The target is a DUF2384 domain-containing protein from Colwellia.

Target sequence: MKNDTERLAAITKAAQAFFVNDNKAAKRWLNHPVRGLDNKRPIDMINTDENASIVLNLIGCLDHGMFV

Starting nanobody (VHH), numbered sequentially along the chain: QVQLQESGGGLVQPGGSLRLSCAASGFTDDILLMGWFRQAPGKEREFVAASLWSGPRTNYADSVKGRFTISTDNAKNTVYLQMNSLNSGDTAVYYCAALTLRSTGVRKPREYDYWGQGTQVTVSS

Predicted starting complex, target first:
Amino acid sequence: MKNDTERLAAITKAAQAFFVNDNKAAKRWLNHPVRGLDNKRPIDMINTDENASIVLNLIGCLDHGMFV
Amino acid sequence: QVQLQESGGGLVQPGGSLRLSCAASGFTDDILLMGWFRQAPGKEREFVAASLWSGPRTNYADSVKGRFTISTDNAKNTVYLQMNSLNSGDTAVYYCAALTLRSTGVRKPREYDYWGQGTQVTVSS
């Protein structure tokens, strides 16, 4: 990922997929502080590839918990 | 800020069925998913099932797969647990729990922010 726009697009797409295309729920999650992100909002984690990868990994962990 | 109330528990014979309900009230906008847990006497509270509050995603403990079905009715702010083919190992107090947008996991009790008071399910011949 190379810039904030691309990082935001990737995180948004992953959240939308997790919520089965419920865009309202995905948007609420993106804007809500999360314990696993040191109480930061996912939307505030788009400034670096490292931060965006942390959010994508978190979504993956939630997704795994719901399917395993 | 969220209140949960279970109902539908009772005494049932082996092989029988019960349907549990959990009504949610208060500020439900921050609920990510609803879960069912159970606790038998002398045992730790264990995960049974979870469902996204809005959507078709569900997860079940291995011991209940194929026998139990979780579902939601968001218009009524209610989650259900349909329990079929019950056996004595299913005897427990069943708790409804709500997991909010703050959470990072879905199977551990400590990830759930709100809990009901529990409803007893007893399977006996």
């Amino acid at each position: 990922m190379k810039n904030d726009t691309e990082r935001l697009a990737a995180i948004t797409k992953a959240a939308q997929a997790f919520f089965v295309n419920d865009n309202k729920a995905a948007k609420r999650w993106l804007n809500h502080p999360v314990r696993g992100l040191d109480n930061k909002r996912p939307i505030d984690m788009i400034n670096t590839d490292e931060n965006a990868s942390i959010v994508l990994n978190l979504i993956g962990c939630l997704d795994h918990g719901m399917f395993v | 800020q969220v209140q949960l109330q279970e109902s539908g528990g009772g005494l049932v014979q082996p092989g029988g069925s019960l349907r549990l309900s959990c009504a949610a009230s208060g500020f439900t906008d921050d609920i990510l998913l609803m879960g069912w847990f159970r606790q038998a006497p002398g045992k730790e509270r264990e995960f049974v099932a979870a469902s996204l509050w809005s959507g078709p995603r569900t997860n079940y403990a291995d011991s209940v797969k194929g026998r139990f079905t979780i579902s939601t009715d968001n218009a009524k702010n209610t989650v259900y647990l349909q329990m079929n083919s019950l056996n004595s190992g299913d005897t427990a107090v069943y708790y409804c729990a709500a997991l909010t947008l703050r959470s990072t996991g879905v199977r551990k009790p400590r990830e759930y922010d709100y809990w009901g008071q529990g409803t007893q399910v007893t399977v006996s011949s």

All structures and binding changes described here were predicted by computer, and none was measured.

Swapping in Leu99→Ala, in the binder's CDR3, made the first candidate a much stronger predicted binder than the starting design. Neither side chain held a steady contact with the target. Elsewhere, binder Asp29 came to rest against target Arg28 and binder Thr104 against target Arg35, while contacts with target Gly65 and Met66 were lost. The smaller residue may have let the loop settle differently, though the contacts do not explain so large a gain. This candidate became the incumbent.

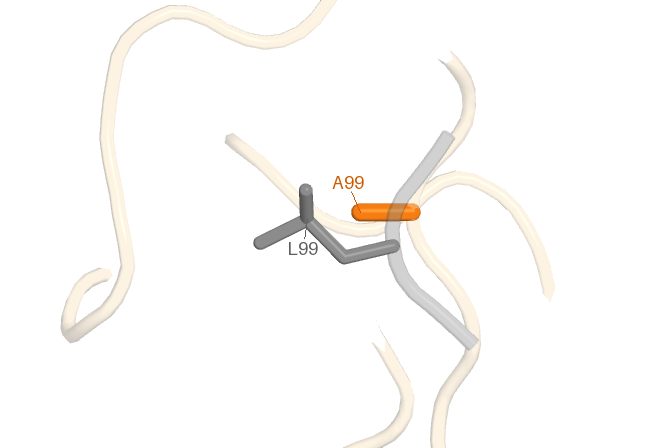
Leu99→Ala, with no target residue near enough to draw; close-ups show old side chains in gray, new ones in orange and target residues in blue. Only one of the repeated predictions is pictured each time, with dashes for its possible hydrogen bonds; the description keeps to bonds found in a majority of the models.

For predicted binding, the combination of Asp29→Glu and Leu32→Phe in CDR1 with Leu101→His in CDR3 was highly detrimental. In the incumbent, Asp29 had touched target Arg28, Leu32 had lain against target Phe19, and Leu101 against target Arg28, Trp29 and His32. The candidate could not be placed reliably, so its contacts were unknown. A polar histidine may have suited that largely aromatic patch poorly, but any of the substitutions could have been responsible. The incumbent stayed.

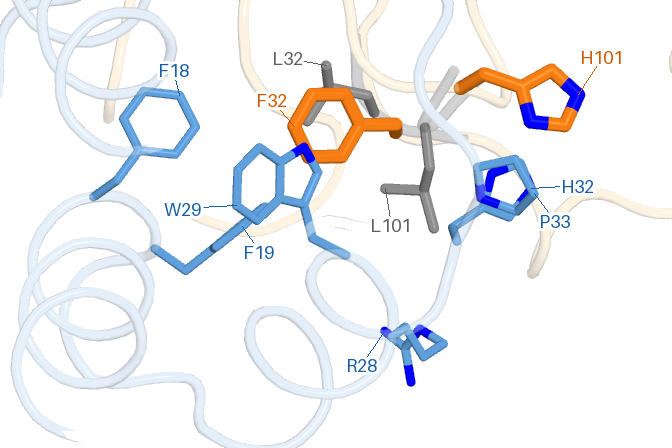
Leu101→His and Leu32→Phe, laid onto the earlier pose, near target Phe19, Arg28, Trp29 and His32.

Compared with the incumbent, Arg102→Leu, Thr104→Met and Glu111→Asp in CDR3 produced far looser predicted binding. All three original residues had engaged target Arg35: Arg102 by packing and a backbone hydrogen bond, Thr104 by packing, and Glu111 by a salt bridge. Now Leu102 lay against target Phe18, Phe19 and Leu62, Met104 only grazed the surface, and the shorter Asp111 scarcely reached Arg35. Loosening the hold on that arginine probably outweighed the new hydrophobic contacts, and the candidate was dropped.

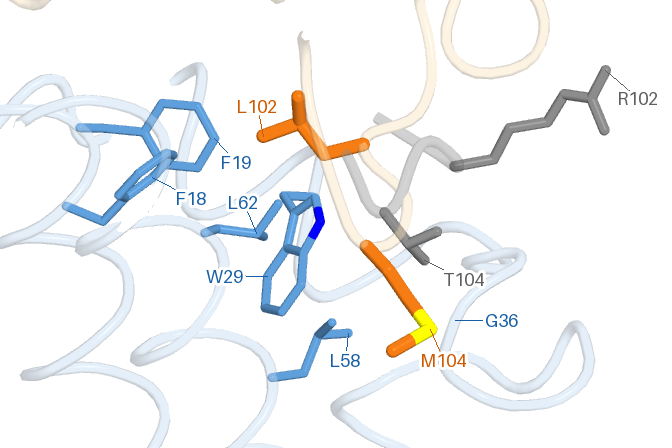
Arg102→Leu and Thr104→Met, with the old binder laid onto the new pose, near target Phe18, Phe19, Gly36, Leu58 and Leu62.

Owing to Ser103→Gln in CDR3, the modelled complex weakened sharply. The serine had only brushed target Val34 and Arg35, yet with glutamine no dependable pose emerged. A lightly touching residue can still occupy a tight space, and the longer side chain may have crowded this target loop. Serine was retained.

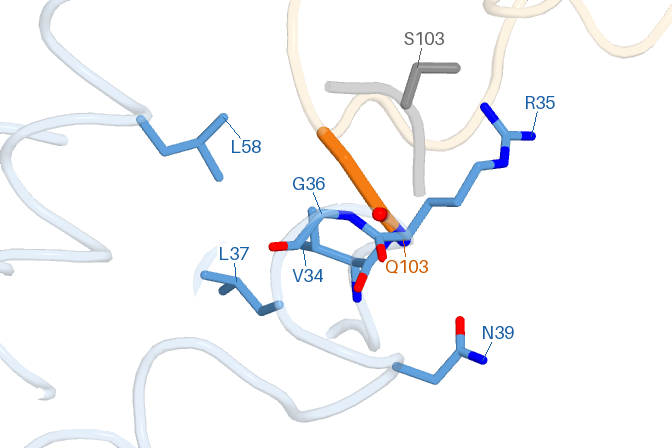
Ser103→Gln, laid onto the earlier pose, beside target Val34, Arg35, Gly36 and Asn39.

Introducing Leu32→Gly in CDR1, Ser54→Gly in CDR2 and Arg102→Trp in CDR3 left a much weaker predicted binder. Its placement on the target was uncertain. Glycine removed the side chain that had covered target Phe19, and tryptophan put a rigid ring system where Arg102 had run alongside target Arg35. Ser54 had made only glancing contacts. The causes could not be separated, and none of the substitutions was kept.

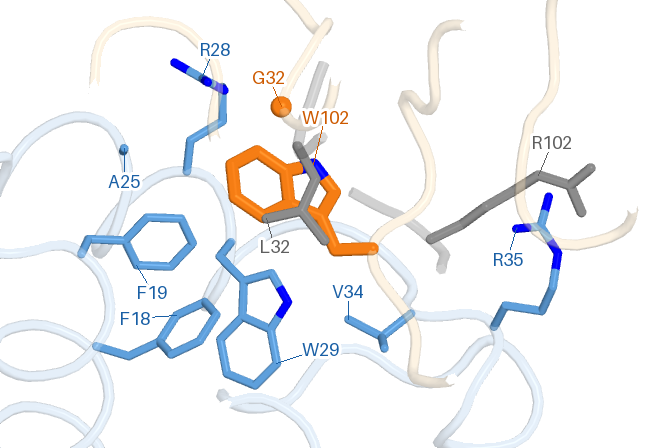
Arg102→Trp and Leu32→Gly, with target Phe18, Phe19, Trp29 and Arg35.

Arg57→Val in CDR2 was severely detrimental to predicted binding. The arginine had formed a salt bridge with target Asp63, hydrogen-bonded to the backbone of target Ala17, Phe18 and Met66, and packed among target Phe18, Val20, Met66 and Phe67. The valine candidate had no trustworthy pose. Short and uncharged, valine could supply neither the reach nor the polar tip, which probably explains the loss. Arginine stayed.

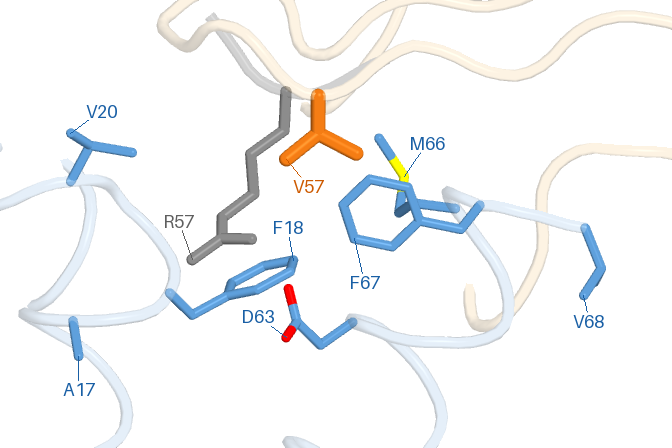
Arg57→Val, with target Ala17, Phe18, Val20, Asp63, Met66 and Phe67.

Set against the incumbent, Ser54→Thr in CDR2 produced about equivalent predicted binding. Serine had skimmed target Phe19, Asp22 and Ala25, and threonine skimmed only Asp22. This peripheral position apparently had room for an extra methyl group but little use for it, so the incumbent was unchanged.

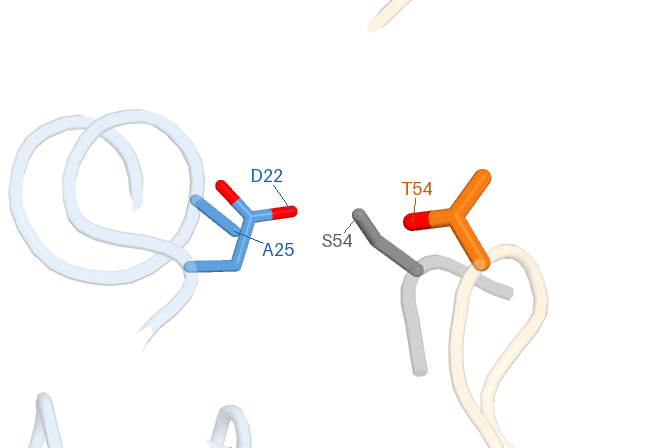
Ser54→Thr beside target Asp22 and Ala25.

With Pro56→Gly in CDR2, the modelled complex strengthened. Proline had rested on target Val20, whereas glycine hardly met it, and binder Asp29 lost a backbone hydrogen bond to target Arg28. The contacts therefore did not account for the gain. Glycine permits backbone angles that proline forbids, which may have eased the fit around binder Arg57. This candidate became the incumbent.

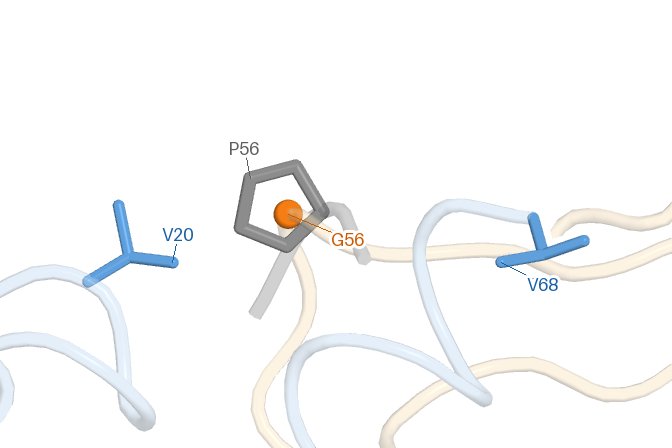
Pro56→Gly near target Val20 and Val68.

Swapping in Leu33→Ala in CDR1 gave a weaker predicted binder. Leucine had packed against target Met66, while alanine made no lasting contact, and binder Thr104 also came away from target Gly36. The methionine seemed to benefit from a hydrophobic partner long enough to reach it. Leucine was kept.

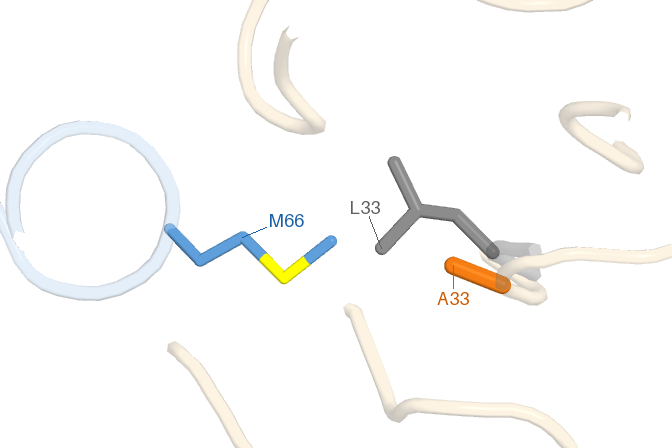
Leu33→Ala beside target Met66.

For predicted binding, Leu101→Val, Glu111→Asp and Asp113→Gln together in CDR3 were strongly detrimental. Valine kept the contact with target His32 but no longer reached target Arg28 or Trp29. Both salt bridges to target Arg35 disappeared, with one acid shortened and the other made neutral, and binder Thr104 lost its packing too. Any of these losses could have mattered, and the candidate was set aside.

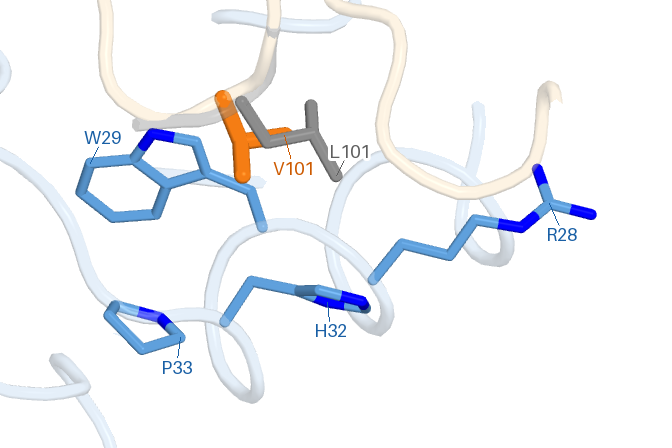
Leu101→Val, with target Arg28, Trp29, His32 and Pro33.

Asp113→Ser alone, compared with the incumbent, produced much looser predicted binding. The aspartate's salt bridge to target Arg35 vanished, serine found no steady partner, and binder Arg57 slipped off target Val20. Since serine and the earlier glutamine are both polar but neutral, the results suggested that this CDR3 position needed a negative charge. Aspartate stayed.

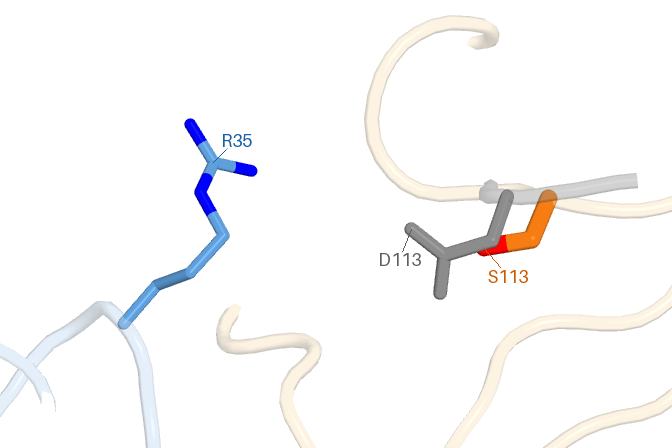
Asp113→Ser beside target Arg35.

Owing to Asn59→Leu in CDR2 and Arg110→Ser in CDR3, the complex was predicted to strengthen. Asparagine had hydrogen-bonded to the backbone of target Gly65 and touched target Met66; leucine packed against both. Its neighbor, binder Thr58, gained a backbone-to-backbone hydrogen bond with target Phe67. Arg110 had been in marginal contact with target Arg35, and serine had no steady contact. Better hydrophobic packing and less positive charge near Arg35 were both plausible contributors. Both substitutions passed into the new incumbent.

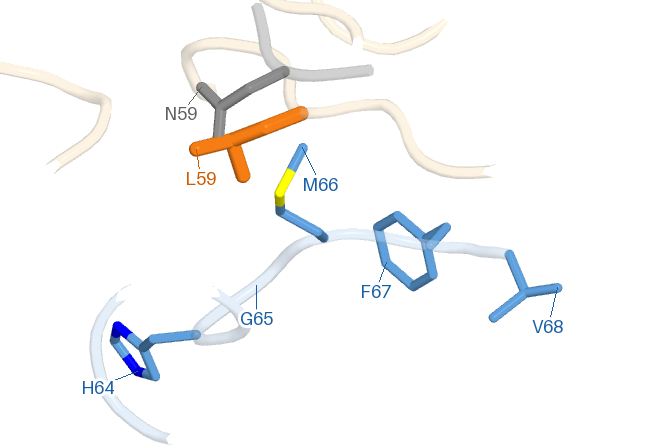
Asn59→Leu along target His64, Gly65, Met66, Phe67 and Val68.

Bringing in Gly56→Met in CDR2, with Arg102→Tyr and Arg107→Gln in CDR3, left a far weaker predicted binder. No reliable pose was found. Gly56 and Arg107 had touched the target only lightly, whereas Arg102 had packed against target Arg35 despite their like charges. Every replacement of Arg102 so far had fared badly, but always alongside other substitutions, and methionine might also have restricted CDR2. The incumbent stood.

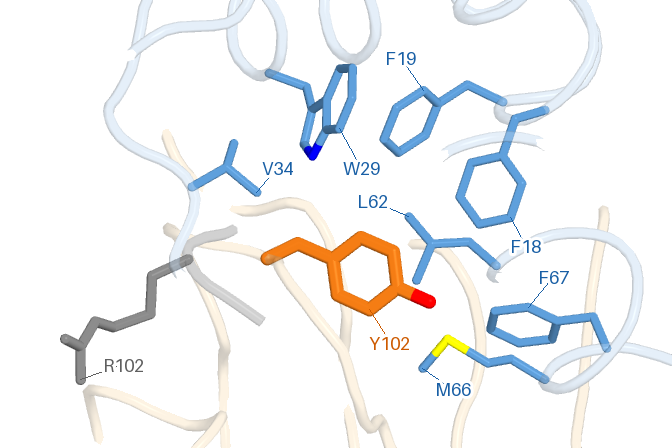
Arg102→Tyr, with target Phe18, Phe19, Trp29, Val34 and Leu62.

The combination of Leu59→Asn in CDR2 with Ala99→Leu and Gly105→Thr in CDR3 was very detrimental to predicted binding. Asparagine again hydrogen-bonded to the target backbone, but binder Thr58 lost its bond to target Phe67, and binder Thr104 left target Arg35 and Gly36. Thr105 lost glycine's faint contact with target Leu62. Restoring Leu99 undid the first candidate's large gain and was a likely contributor, although it still made no steady contact. The candidate was discarded.

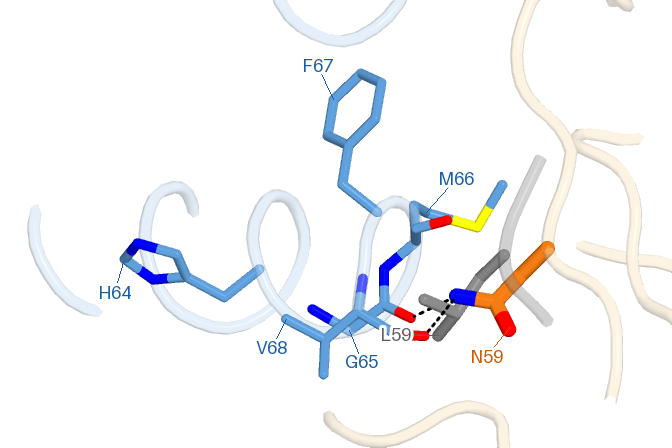
Leu59→Asn, with target Gly65, Met66, Phe67 and Val68.

Relative to the incumbent, Arg57→Lys in CDR2, with Leu101→Phe and Gly105→Ser in CDR3, produced tighter predicted binding. Lysine preserved the salt bridge to target Asp63 and the hydrogen bonds to the backbone of target Ala17 and Phe18, and added packing on target Val20. Phenylalanine kept leucine's partners and also reached target Phe19, as a broader ring might be expected to. Ser105, like glycine, just grazed target Leu62, while binder Thr104 traded packing on target Arg35 for a hydrogen bond to the backbone of target Gly36. No single substitution could be credited, and all three entered the new incumbent.

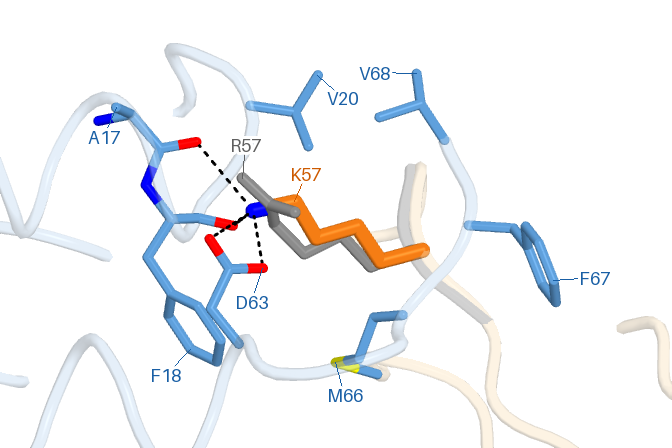
Arg57→Lys, with target Ala17, Phe18, Val20, Asp63, Met66 and Val68.

With Leu59→Asn alone in CDR2, the modelled complex weakened. Asparagine exchanged packing on target Gly65 for a hydrogen bond to its backbone and still touched target Met66. Binder Lys57 lost target Val68 and binder Thr104 lost its hydrogen bond, although CDR3 gained some packing elsewhere. This isolated comparison favored leucine, probably because a nonpolar side chain better suited the surface around Met66. The incumbent remained.

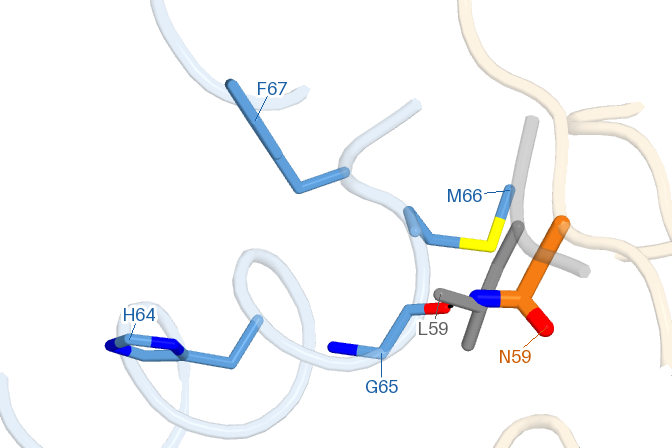
Leu59→Asn beside target His64, Gly65, Met66 and Phe67.

The best design overall carried Pro56→Gly, Arg57→Lys, Asn59→Leu, Leu99→Ala, Leu101→Phe, Gly105→Ser and Arg110→Ser. It had a confidently modelled interface and was predicted to bind far better than the starting nanobody.

Final sequence: QVQLQESGGGLVQPGGSLRLSCAASGFTDDILLMGWFRQAPGKEREFVAASLWSGGKTLYADSVKGRFTISTDNAKNTVYLQMNSLNSGDTAVYYCAAATFRSTSVRKPSEYDYWGQGTQVTVSS

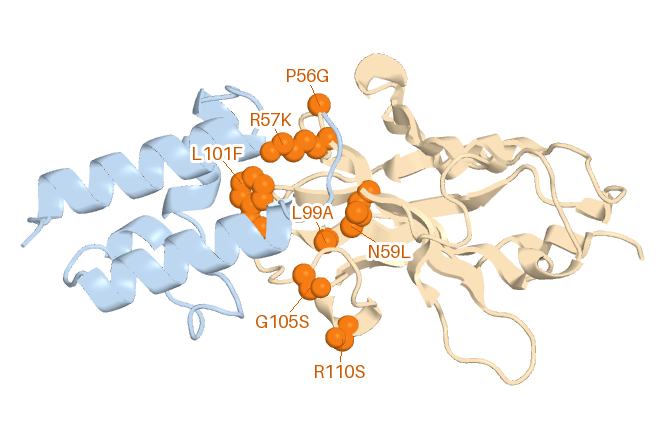
The whole final complex, with the target in pale blue, the binder in pale orange and side chains that differ from the start as orange spheres.

Against this target, the predictions favored a binder that satisfied two charged sites. Target Arg35 was held by binder Glu111 and Asp113, with the clearest evidence for the acid at 113, and by the backbone and side chain of binder Arg102. Target Asp63 and the nearby backbone of Ala17 and Phe18 called for a long, positive side chain, lysine or arginine, at binder position 57.

Around those sites, the predictions favored hydrophobic packing: binder Leu59 on target Gly65 and Met66, binder Leu32 on target Phe19, and leucine or phenylalanine at binder position 101 against target Arg28, Trp29 and His32. Leucine was also preferred to alanine at binder position 33, although its contact with target Met66 did not persist in the final model. Small residues did best at binder positions 56, 99 and 103, even with little direct contact.

The changes to avoid, as predicted, were removing the charge at binder position 57 or 113, enlarging Ser103 to glutamine, and returning position 59 to asparagine. Replacing binder Leu32 or Arg102, or shortening Glu111, also looked unfavorable, though these were only tried in combination with other substitutions.